# Editing a minibinder against chorismate lyase

The target is chorismate lyase from Thermoanaerobaculum.

Target sequence: MKTMIELSPSRASWPREFSADRPLMDIVASRFGQPPRFQVVSQRFLAVAGTSPTVERLSCYLVSGKPVSLHLVRFHPGALPPWFAGSFLAGERLGALLEGQGWPRQQLAVSFFPEASGLLAHLPWESLGFSAFPAWVRRFWVGEGGQRAVRVWEILPWSLWLPSALGGAQ

Starting binder: MIDYDKPMSKEELKEVFEEFIKGLKIMMENRKKPGSNFPDNLELIIYHGKKIEKFPIKGSPDQEDEDFEEVIKKIEEKIKE

The predicted pose of the binder on its target:
Amino acid sequence: MKTMIELSPSRASWPREFSADRPLMDIVASRFGQPPRFQVVSQRFLAVAGTSPTVERLSCYLVSGKPVSLHLVRFHPGALPPWFAGSFLAGERLGALLEGQGWPRQQLAVSFFPEASGLLAHLPWESLGFSAFPAWVRRFWVGEGGQRAVRVWEILPWSLWLPSALGGAQ
Amino acid sequence: MIDYDKPMSKEELKEVFEEFIKGLKIMMENRKKPGSNFPDNLELIIYHGKKIEKFPIKGSPDQEDEDFEEVIKKIEEKIKE
């Protein structure tokens, strides 16, 4: 007989703000009590014959020098306005590019990932210096005019985002 | 259906390289600004026939313009091949 119950995350167990059409920066700032610093960990330009090139960025938010969330962004530059693609390639934060554009987070979904799988399994996790998984992952699309042009994964490590068990002190 | 083994034409390769160089030049200038977001690891990856070519650039706020110019030169030489 097990002396403890193994708990698995579910839709009902994740923080409600993960399901909101809300910028992750605001969610991080609310959770950790300060605005995060943005850092681009890696950015790849992937080219395959007969297809549009793909830009892929892995980035994170840091609080007090420690990563607290990770973000994968993928798009074809030709599917977006030139100002978006150019600014993104120059290192601009996705959230900053979306400010004032009115592009809703389409098909927003939250899922539990016990480990990096599928597309996420091939990312350079070893360069992060901490374990990103298990995690809740927010997934959505954004794009001008309701287009599903930019695919986004926001990875919220479970150990950092669980409700505090320490009793409500700030 | 994506065929990763299909060779790229010279025109396709040139377009890919030119777009990457354009982005890289913008990043070179942006990295000089306070609070820049230059990637720690930047990479062009080309699937060209049965060959995968990678052009990695290590990110550092302290990297000299000459380091980026060297990568651009290597890519420009590839365009001529």
């Amino acid at each position: 007989m097990k002396t403890m119950i193994e708990l698995s995350p579910s839709r009902a167990s994740w923080p409600r703000e993960f399901s909101a059409d809300r910028p992750l920066m605001d969610i991080v700032a609310s959770r950790f009590g300060q605005p995060p610093r943005f850092q681009v960990v890696s950015q790849r330009f992937l080219a395959v014959a007969g297809t549009s090139p793909t830009v892929e960025r892995l980035s994170c938010y840091l609080v007090s020098g420690k990563p607290v969330s990770l973000h994968l962004v993928r798009f074809h530059p030709g599917a977006l306005p030139p100002w978006f693609a150019g600014s993104f390639l120059a290192g601009e934060r996705l959230g900053a590019l979306l400010e004032g554009q009115g592009w809703p987070r389409q098909q927003l979904a939250v899922s539990f990932f016990p480990e990096a799988s599928g597309l996420l399994a091939h990312l350079p996790w070893e360069s992060l210096g901490f374990s990103a998984f298990p995690a809740w992952v927010r997934r959505f699309w954004v794009g001008e005019g309701g287009q599903r042009a930019v695919r986004v994964w926001e990875i919220l490590p479970w150990s950092l985002w669980l409700p505090s068990a320490l009793g409500g002190a700030q | 259906m994506i065929d990763y083994d299909k060779p790229m034409s010279k025109e396709e390769l040139k377009e890919v390289f030119e777009e990457f160089i354009k982005g890289l030049k913008i990043m070179m200038e942006n990295r000089k600004k306070p609070g820049s977001n230059f990637p720690d690891n930047l990479e062009l990856i080309i699937y060209h026939g049965k060959k995968i070519e990678k052009f990695p650039i290590k990110g550092s706020p302290d990297q000299e313009d000459e380091d980026f110019e060297e990568v651009i030169k290597k890519i420009e030489e590839k365009i001529k091949e």

All structures and outcomes here come from a structural model, so they are plausible predictions that no experiment has checked.

## The binder's strand and nearby loops

Round 1 tries E12H/N37M/L42V, which is predicted to diminish binding sharply. In the starting binder, helix residue Glu12 hydrogen-bonds to the backbone of target Gly50, loop residue Asn37 to that of target Gly91, and strand residue Leu42 rests on target Gln43. The edited binder finds no reliable pose, so the cause is unclear.

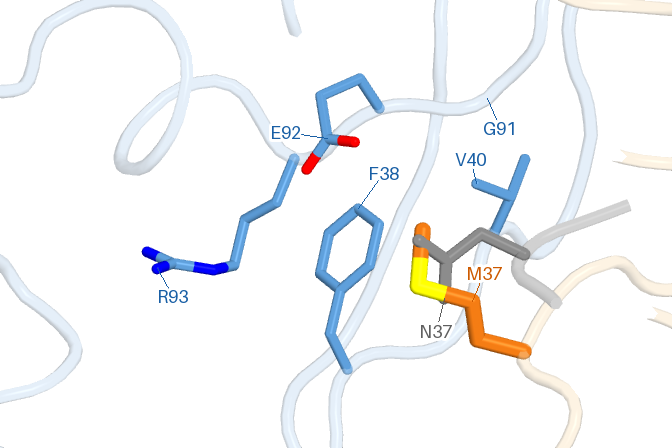
Binder edit N37M beside target Phe38, Val40 and Gly91, with the old side chain gray, the new one orange and target residues blue. Throughout, dashed lines are the polar contacts of just the one model drawn; a bond that most other predictions lack is treated as absent in the text.

Round 2, N41K/L44F/Q63V, is expected to help and becomes the incumbent. On the binder's strand, Lys41 keeps the backbone pairing with target Val41 and Gln43, though Asn41's additional hydrogen bond goes. Phe44 replaces leucine against target Phe45, perhaps offering a better aromatic fit. Binder loop position 63 makes no lasting contact either way, and no edit can be credited alone.

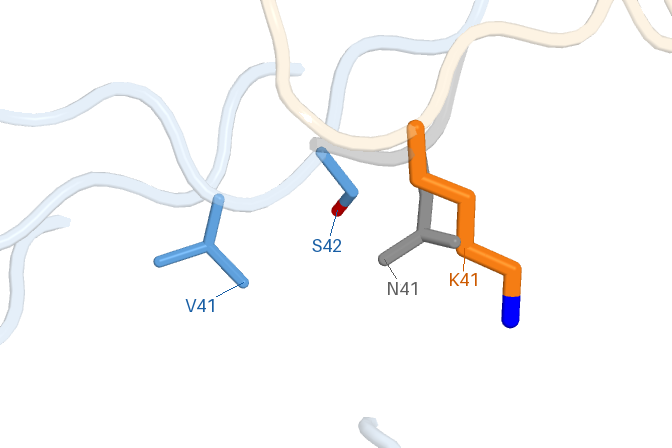
N41K beside target Val41 and Ser42.

Round 3 brings P39V/L42Y and a large predicted loss of binding. The binder's loop proline touched target Val40 and Gln43; valine reaches only Val40. Tyr42 still meets target Gln43, but binder Lys41 loses its backbone bond to target Val41. Proline's rigidity may be what lines up the start of the strand.

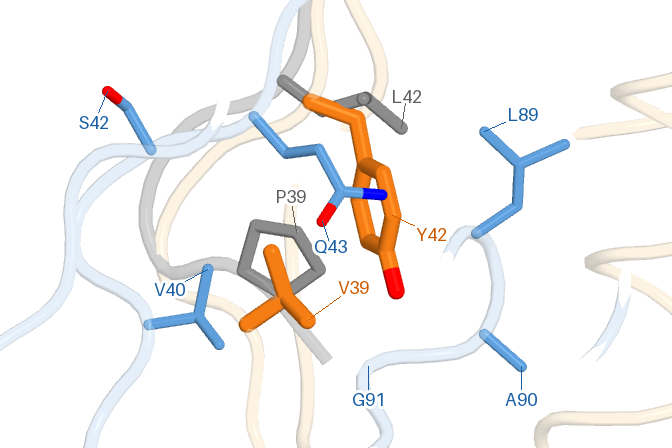
P39V/L42Y with target Val40, Ser42 and Gln43.

In round 4, N30T/F44L is expected to hurt. Binder helix residue Asn30 lay against target Ala90, which the branched threonine only grazes. Leu44 still contacts target Phe45, but gives up the aromatic ring.

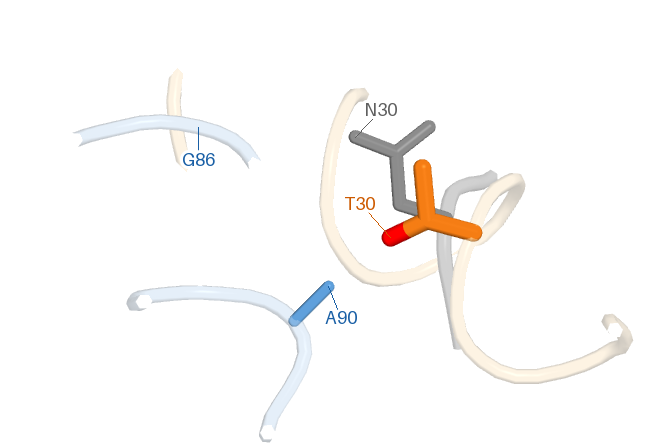
N30T near target Gly86 and Ala90.

Round 5's D40E/F44L is predicted to diminish binding. In the binder's loop, Glu40 retains aspartate's hydrogen bonds to target Gln39 and Val40 but leaves target Val41. The return to Leu44, shared with round 4, may contribute to both losses.

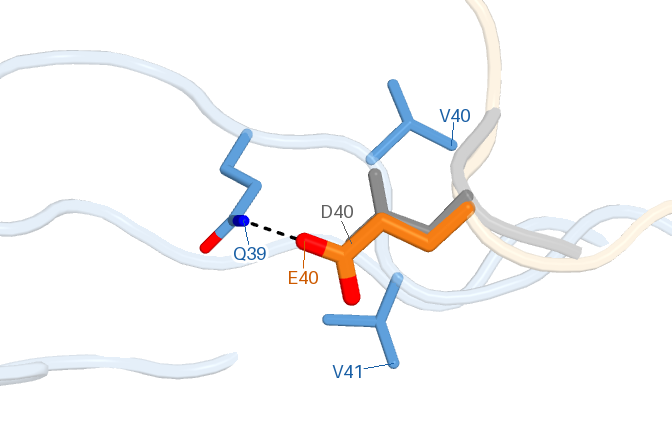
D40E beside target Gln39, Val40 and Val41.

With F38E/K41E, round 6 is expected to hurt badly. Binder loop position 38 only brushes target Val40 before and after, and Glu41 preserves the strand pairing, so the contacts don't explain the drop. Added negative charge or the loss of a hydrophobic ring could be responsible.

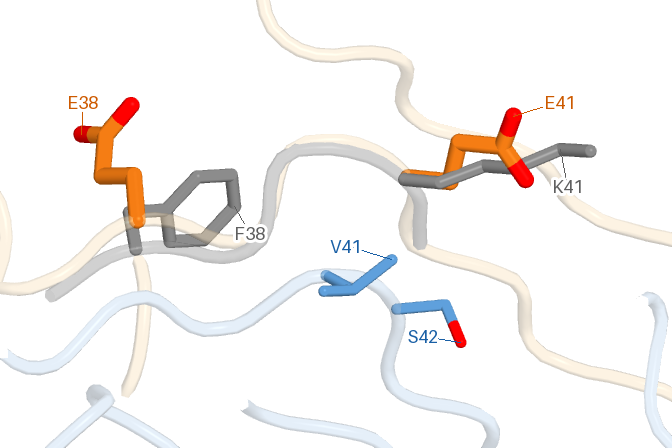
K41E/F38E, with target Val41 and Ser42.

Round 7 introduces D40Q/L42V, which is predicted to boost binding and is carried forward. Binder Gln40 trades aspartate's hydrogen bond to target Gln39 for packing against it, while still holding target Val40 and Val41. Val42 mostly withdraws from target Gln43. Shedding a charge may help, as may valine's preference for strands. L42V also appeared in round 1, so its company evidently matters.

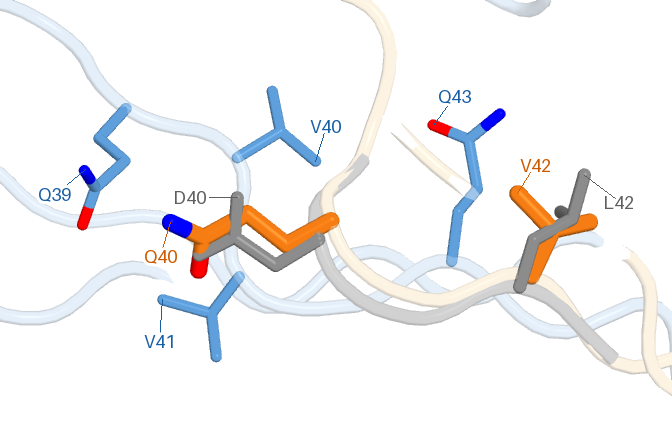
D40Q/L42V with target Gln39, Val40, Val41 and Gln43.

Round 8, F38M/F44A, is expected to hurt. The incumbent's Phe38 now lies against target Ala90, a contact methionine gives up, and Ala44 hardly reaches target Phe45. Removing both rings probably leaves less nonpolar surface buried.

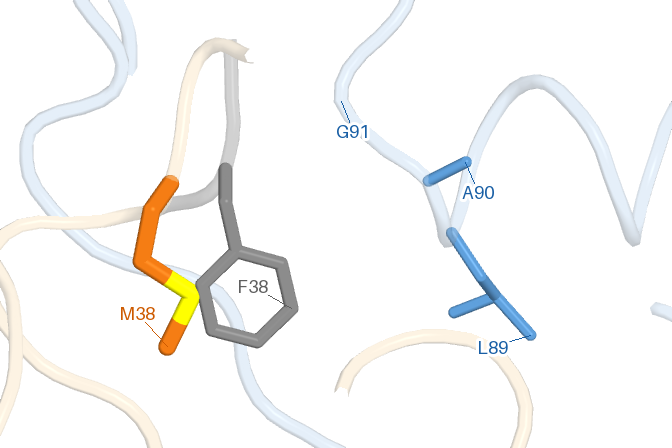
F38M near target Leu89, Ala90 and Gly91.

I2V/Q40T, in round 9, leaves predicted binding about the same, and the incumbent stays. In the binder's N-terminal loop, valine covers target Val48 as isoleucine did. Thr40 keeps the backbone bond to target Val40 and exchanges glutamine's packing for a hydrogen bond to the backbone of target Val41, possibly an even trade.

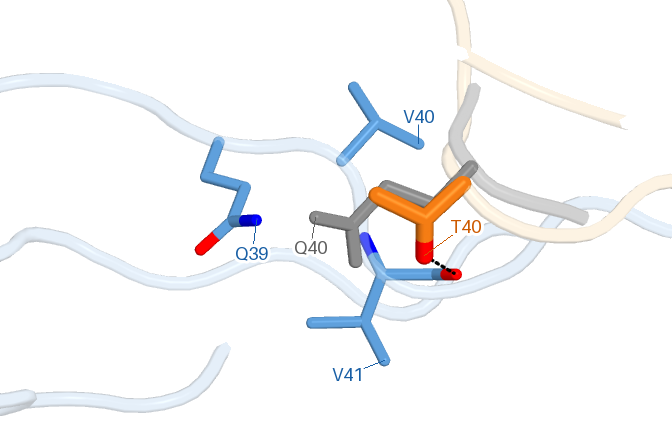
Q40T beside target Gln39, Val40 and Val41.

## The N-terminal loop and the helix

Round 10 tests M8F/G23L. It is predicted to boost binding and takes over as the incumbent. Binder loop residue Phe8 spans target Ala47, Val48 and Ala49, as methionine did. In the binder's helix, Gly23 only skimmed target Leu89, whereas Leu23 reaches target Phe45, now also met by binder Val42.

Binder Phe20 leaves that ring, and binder Glu12 loses its bond to target Gly50. Leucine plausibly fills a gap and steadies the helix, though Phe8 may share the credit.

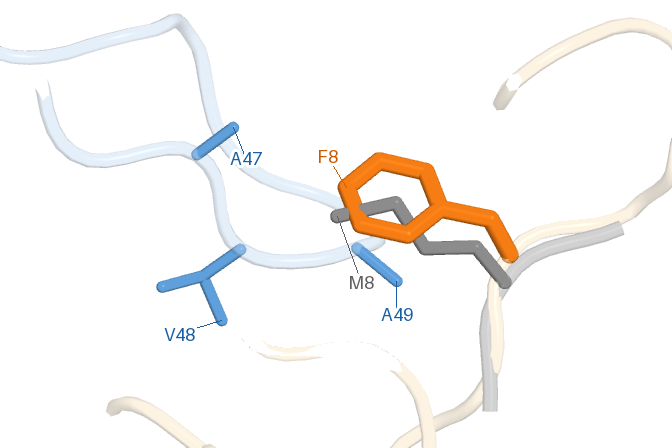
M8F against target Ala47, Val48 and Ala49.

## Where the loop enters the strand

Round 11 combines N37K/V42H/E43S, with a steep fall in predicted binding. Binder Asn37 rested on target Phe38; lysine makes only glancing contacts. His42 turns from target Phe45 to Gln43, while Ser43 keeps glutamate's backbone pairing. Binder Gln40 and Lys41 lose backbone bonds to target Val40 and Val41, suggesting that this end of the strand peels away.

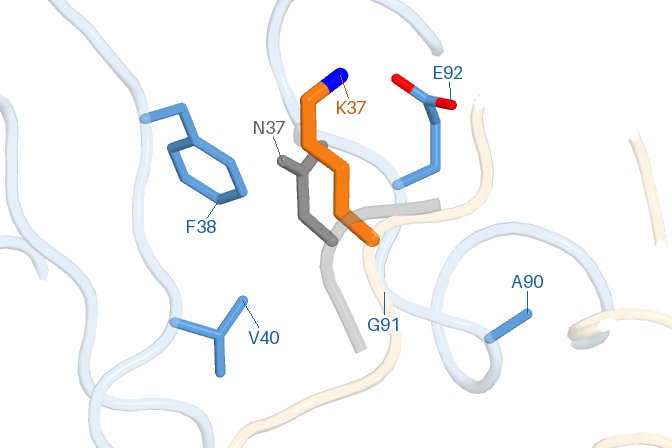
N37K near target Phe38, Val40, Ala90 and Gly91.

For round 12, F38V/K41R is expected to hurt. Arg41 reproduces lysine's contacts, but the smaller Val38 leaves target Ala90, and binder Ser36 loses its hydrogen bond there. Binder Asn37 gains a hold on target Gly91, apparently too little to compensate.

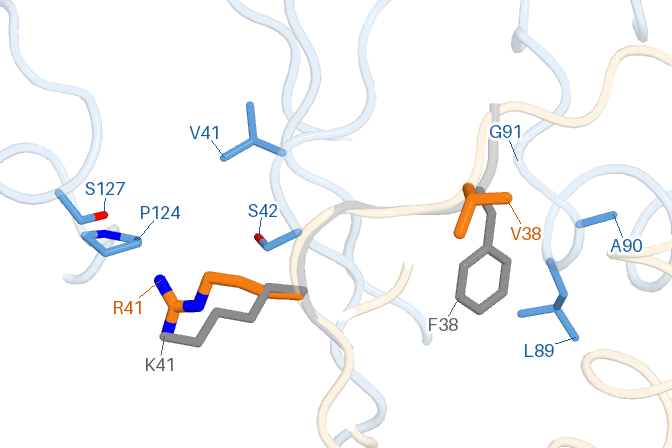
K41R/F38V with target Val41, Ser42, Leu89, Ala90 and Gly91.

## The helix over target Phe45 and Ala47

Round 13 makes K6R/F20L/Q40L and is predicted to diminish binding. In the binder's loops, Arg6 still touches target Ala49 and Leu40 matches glutamine's contacts. Helix position 20, however, shifts from target Ala47 to Phe45, while binder Val16, Met27 and Val42 lose their contacts with that pair. The helix may sit less snugly without its ring.

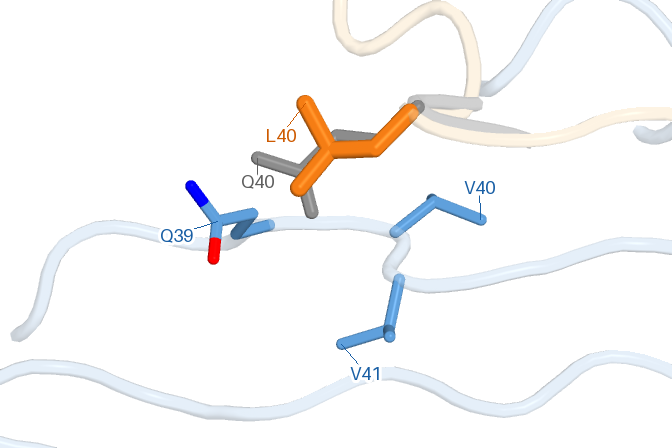
Q40L beside target Gln39, Val40 and Val41.

Round 14's F20H/R31W is expected to hurt. The more polar His20 only grazes target Phe45 and Ala47, probably a poor substitute on this nonpolar patch. Further along the binder's helix, Trp31 loses arginine's faint touch on target Ala90, and Asn30 drops its hydrogen bond to target Gly86.

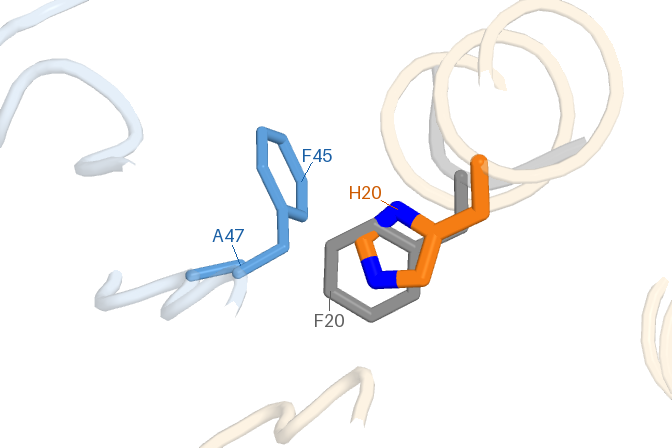
F20H near target Phe45 and Ala47.

In round 15, F20T/E43Y/Y47F lowers predicted binding. Binder Tyr43 and Phe47 preserve their backbone pairing, with Tyr43 adding contact with target Arg44 and Phe47 staying on target Val48. The small Thr20 leaves target Ala47, and binder Val16, Met27 and Val42 disengage as in round 13, again implicating position 20.

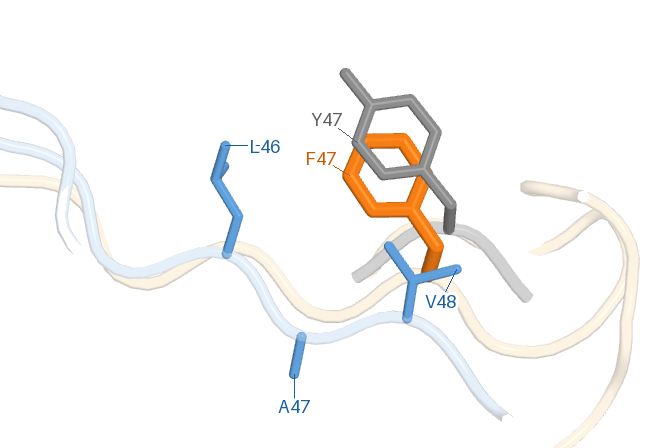
Y47F beside target Leu46, Ala47 and Val48.

## The paired strand and its entry loop

Round 16, Q40E/F44I/I45E, is expected to hurt. Binder Glu45 keeps isoleucine's contacts and adds a salt bridge to target Arg44, but exposed ion pairs often gain little in water. Meanwhile, Glu40 hydrogen-bonds to target Gln39 and leaves Val41, and Ile44 meets target Phe45 without a ring. Any of these could contribute.

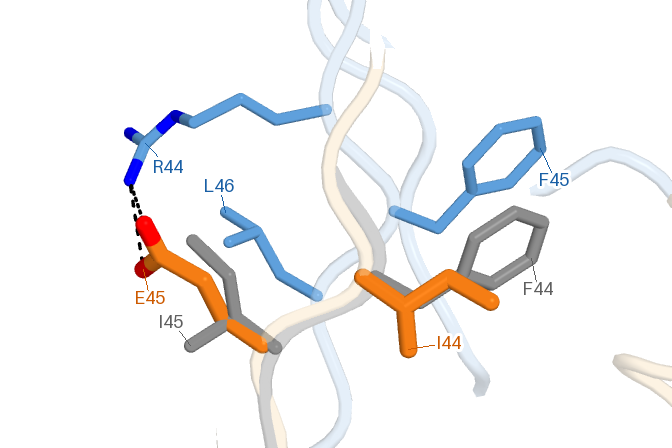
I45E/F44I with target Arg44, Phe45 and Leu46.

Round 17 tries F44W/I45T, which is predicted to diminish binding. Both binder positions keep their partners, including target Phe45 and Leu46. Yet binder Met27 and Val42 lose target Phe45 as Phe20 moves onto it, and binder Val16 leaves target Ala47. Tryptophan may crowd the cluster, and threonine offers less nonpolar surface than isoleucine.

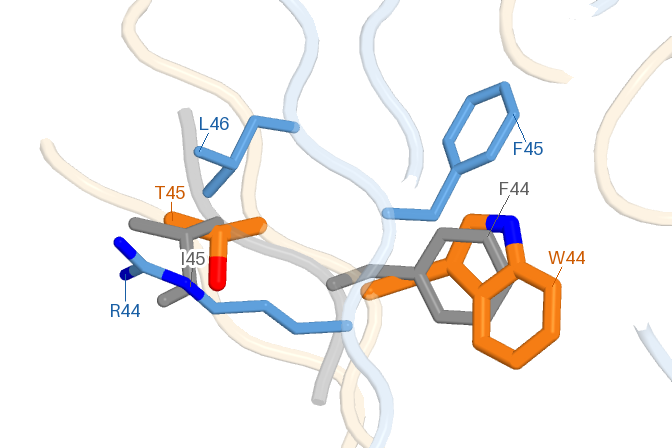
I45T/F44W with target Arg44, Phe45 and Leu46.

S36G/P39G/Q40P, in round 18, is expected to hurt severely. Binder Gly36 loses serine's hydrogen bond to target Ala90, and Gly39 abandons proline's contacts with target Val40 and Gln43. Pro40 touches target Val40 but, having no backbone NH, cannot donate a hydrogen bond. Binder Asn37 and Phe38 also detach, consistent with a loop that has lost its shape.

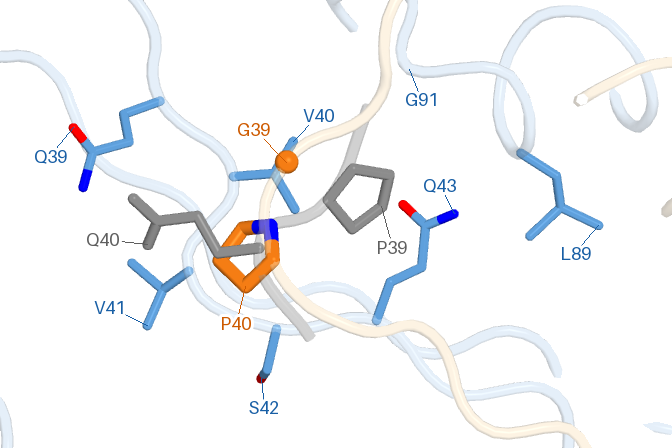
Q40P/P39G with target Gln39, Val40, Val41 and Gln43.

## What this target wants

The best design is the incumbent from round 10, carrying M8F/G23L/D40Q/N41K/L42V/L44F/Q63V. It is predicted to bind much better than the starting design, and its modelled interface is confident.

Final binder: MIDYDKPFSKEELKEVFEEFIKLLKIMMENRKKPGSNFPQKVEFIIYHGKKIEKFPIKGSPDVEDEDFEEVIKKIEEKIKE

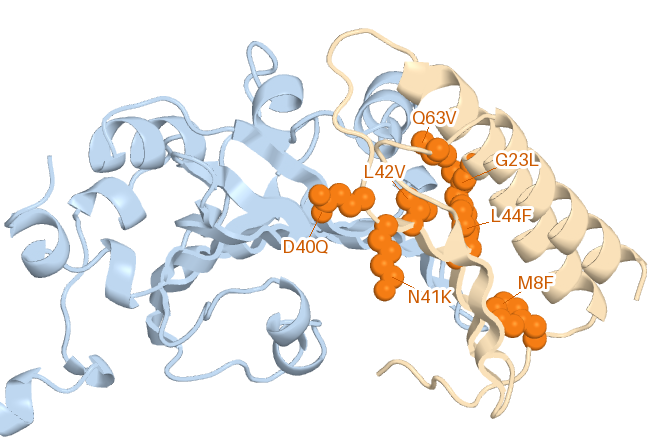
The whole final complex, with the target pale blue, the binder pale orange and side chains that differ from the start as orange spheres.

The predictions favor a binder that pairs with the target's strand from Val40 to Ala47, through the backbone of binder positions 40, 41, 43, 45 and 47. Because edits came in groups, the side-chain preferences are inferences.

Nonpolar residues of the right size are favored around that pairing. Binder Leu23, Met27, Val42 and Phe44 surround target Phe45, while Phe8, Val16 and Phe20 cover target Ala47. Binder Ile45 lies on target Leu46, and Ile2, Tyr4 and Tyr47 meet target Val48. Every replacement of Phe20, Phe38 or Phe44 came in a design predicted to bind less well.

At the strand's entrance, the predictions favor rigid Pro39, a neutral polar glutamine or threonine at 40, and lysine at 41. Binder Asn30 and Ser36 supply hydrogen bonds to the backbone of the target's helix, at Gly86 and Ala90.

They argue against glutamate at binder positions 38, 40, 41 and 45, bulky polar rings at 42, and glycine or misplaced proline in the entry loop. The largest predicted losses all involve edits to this loop, making its shape the feature to protect most carefully.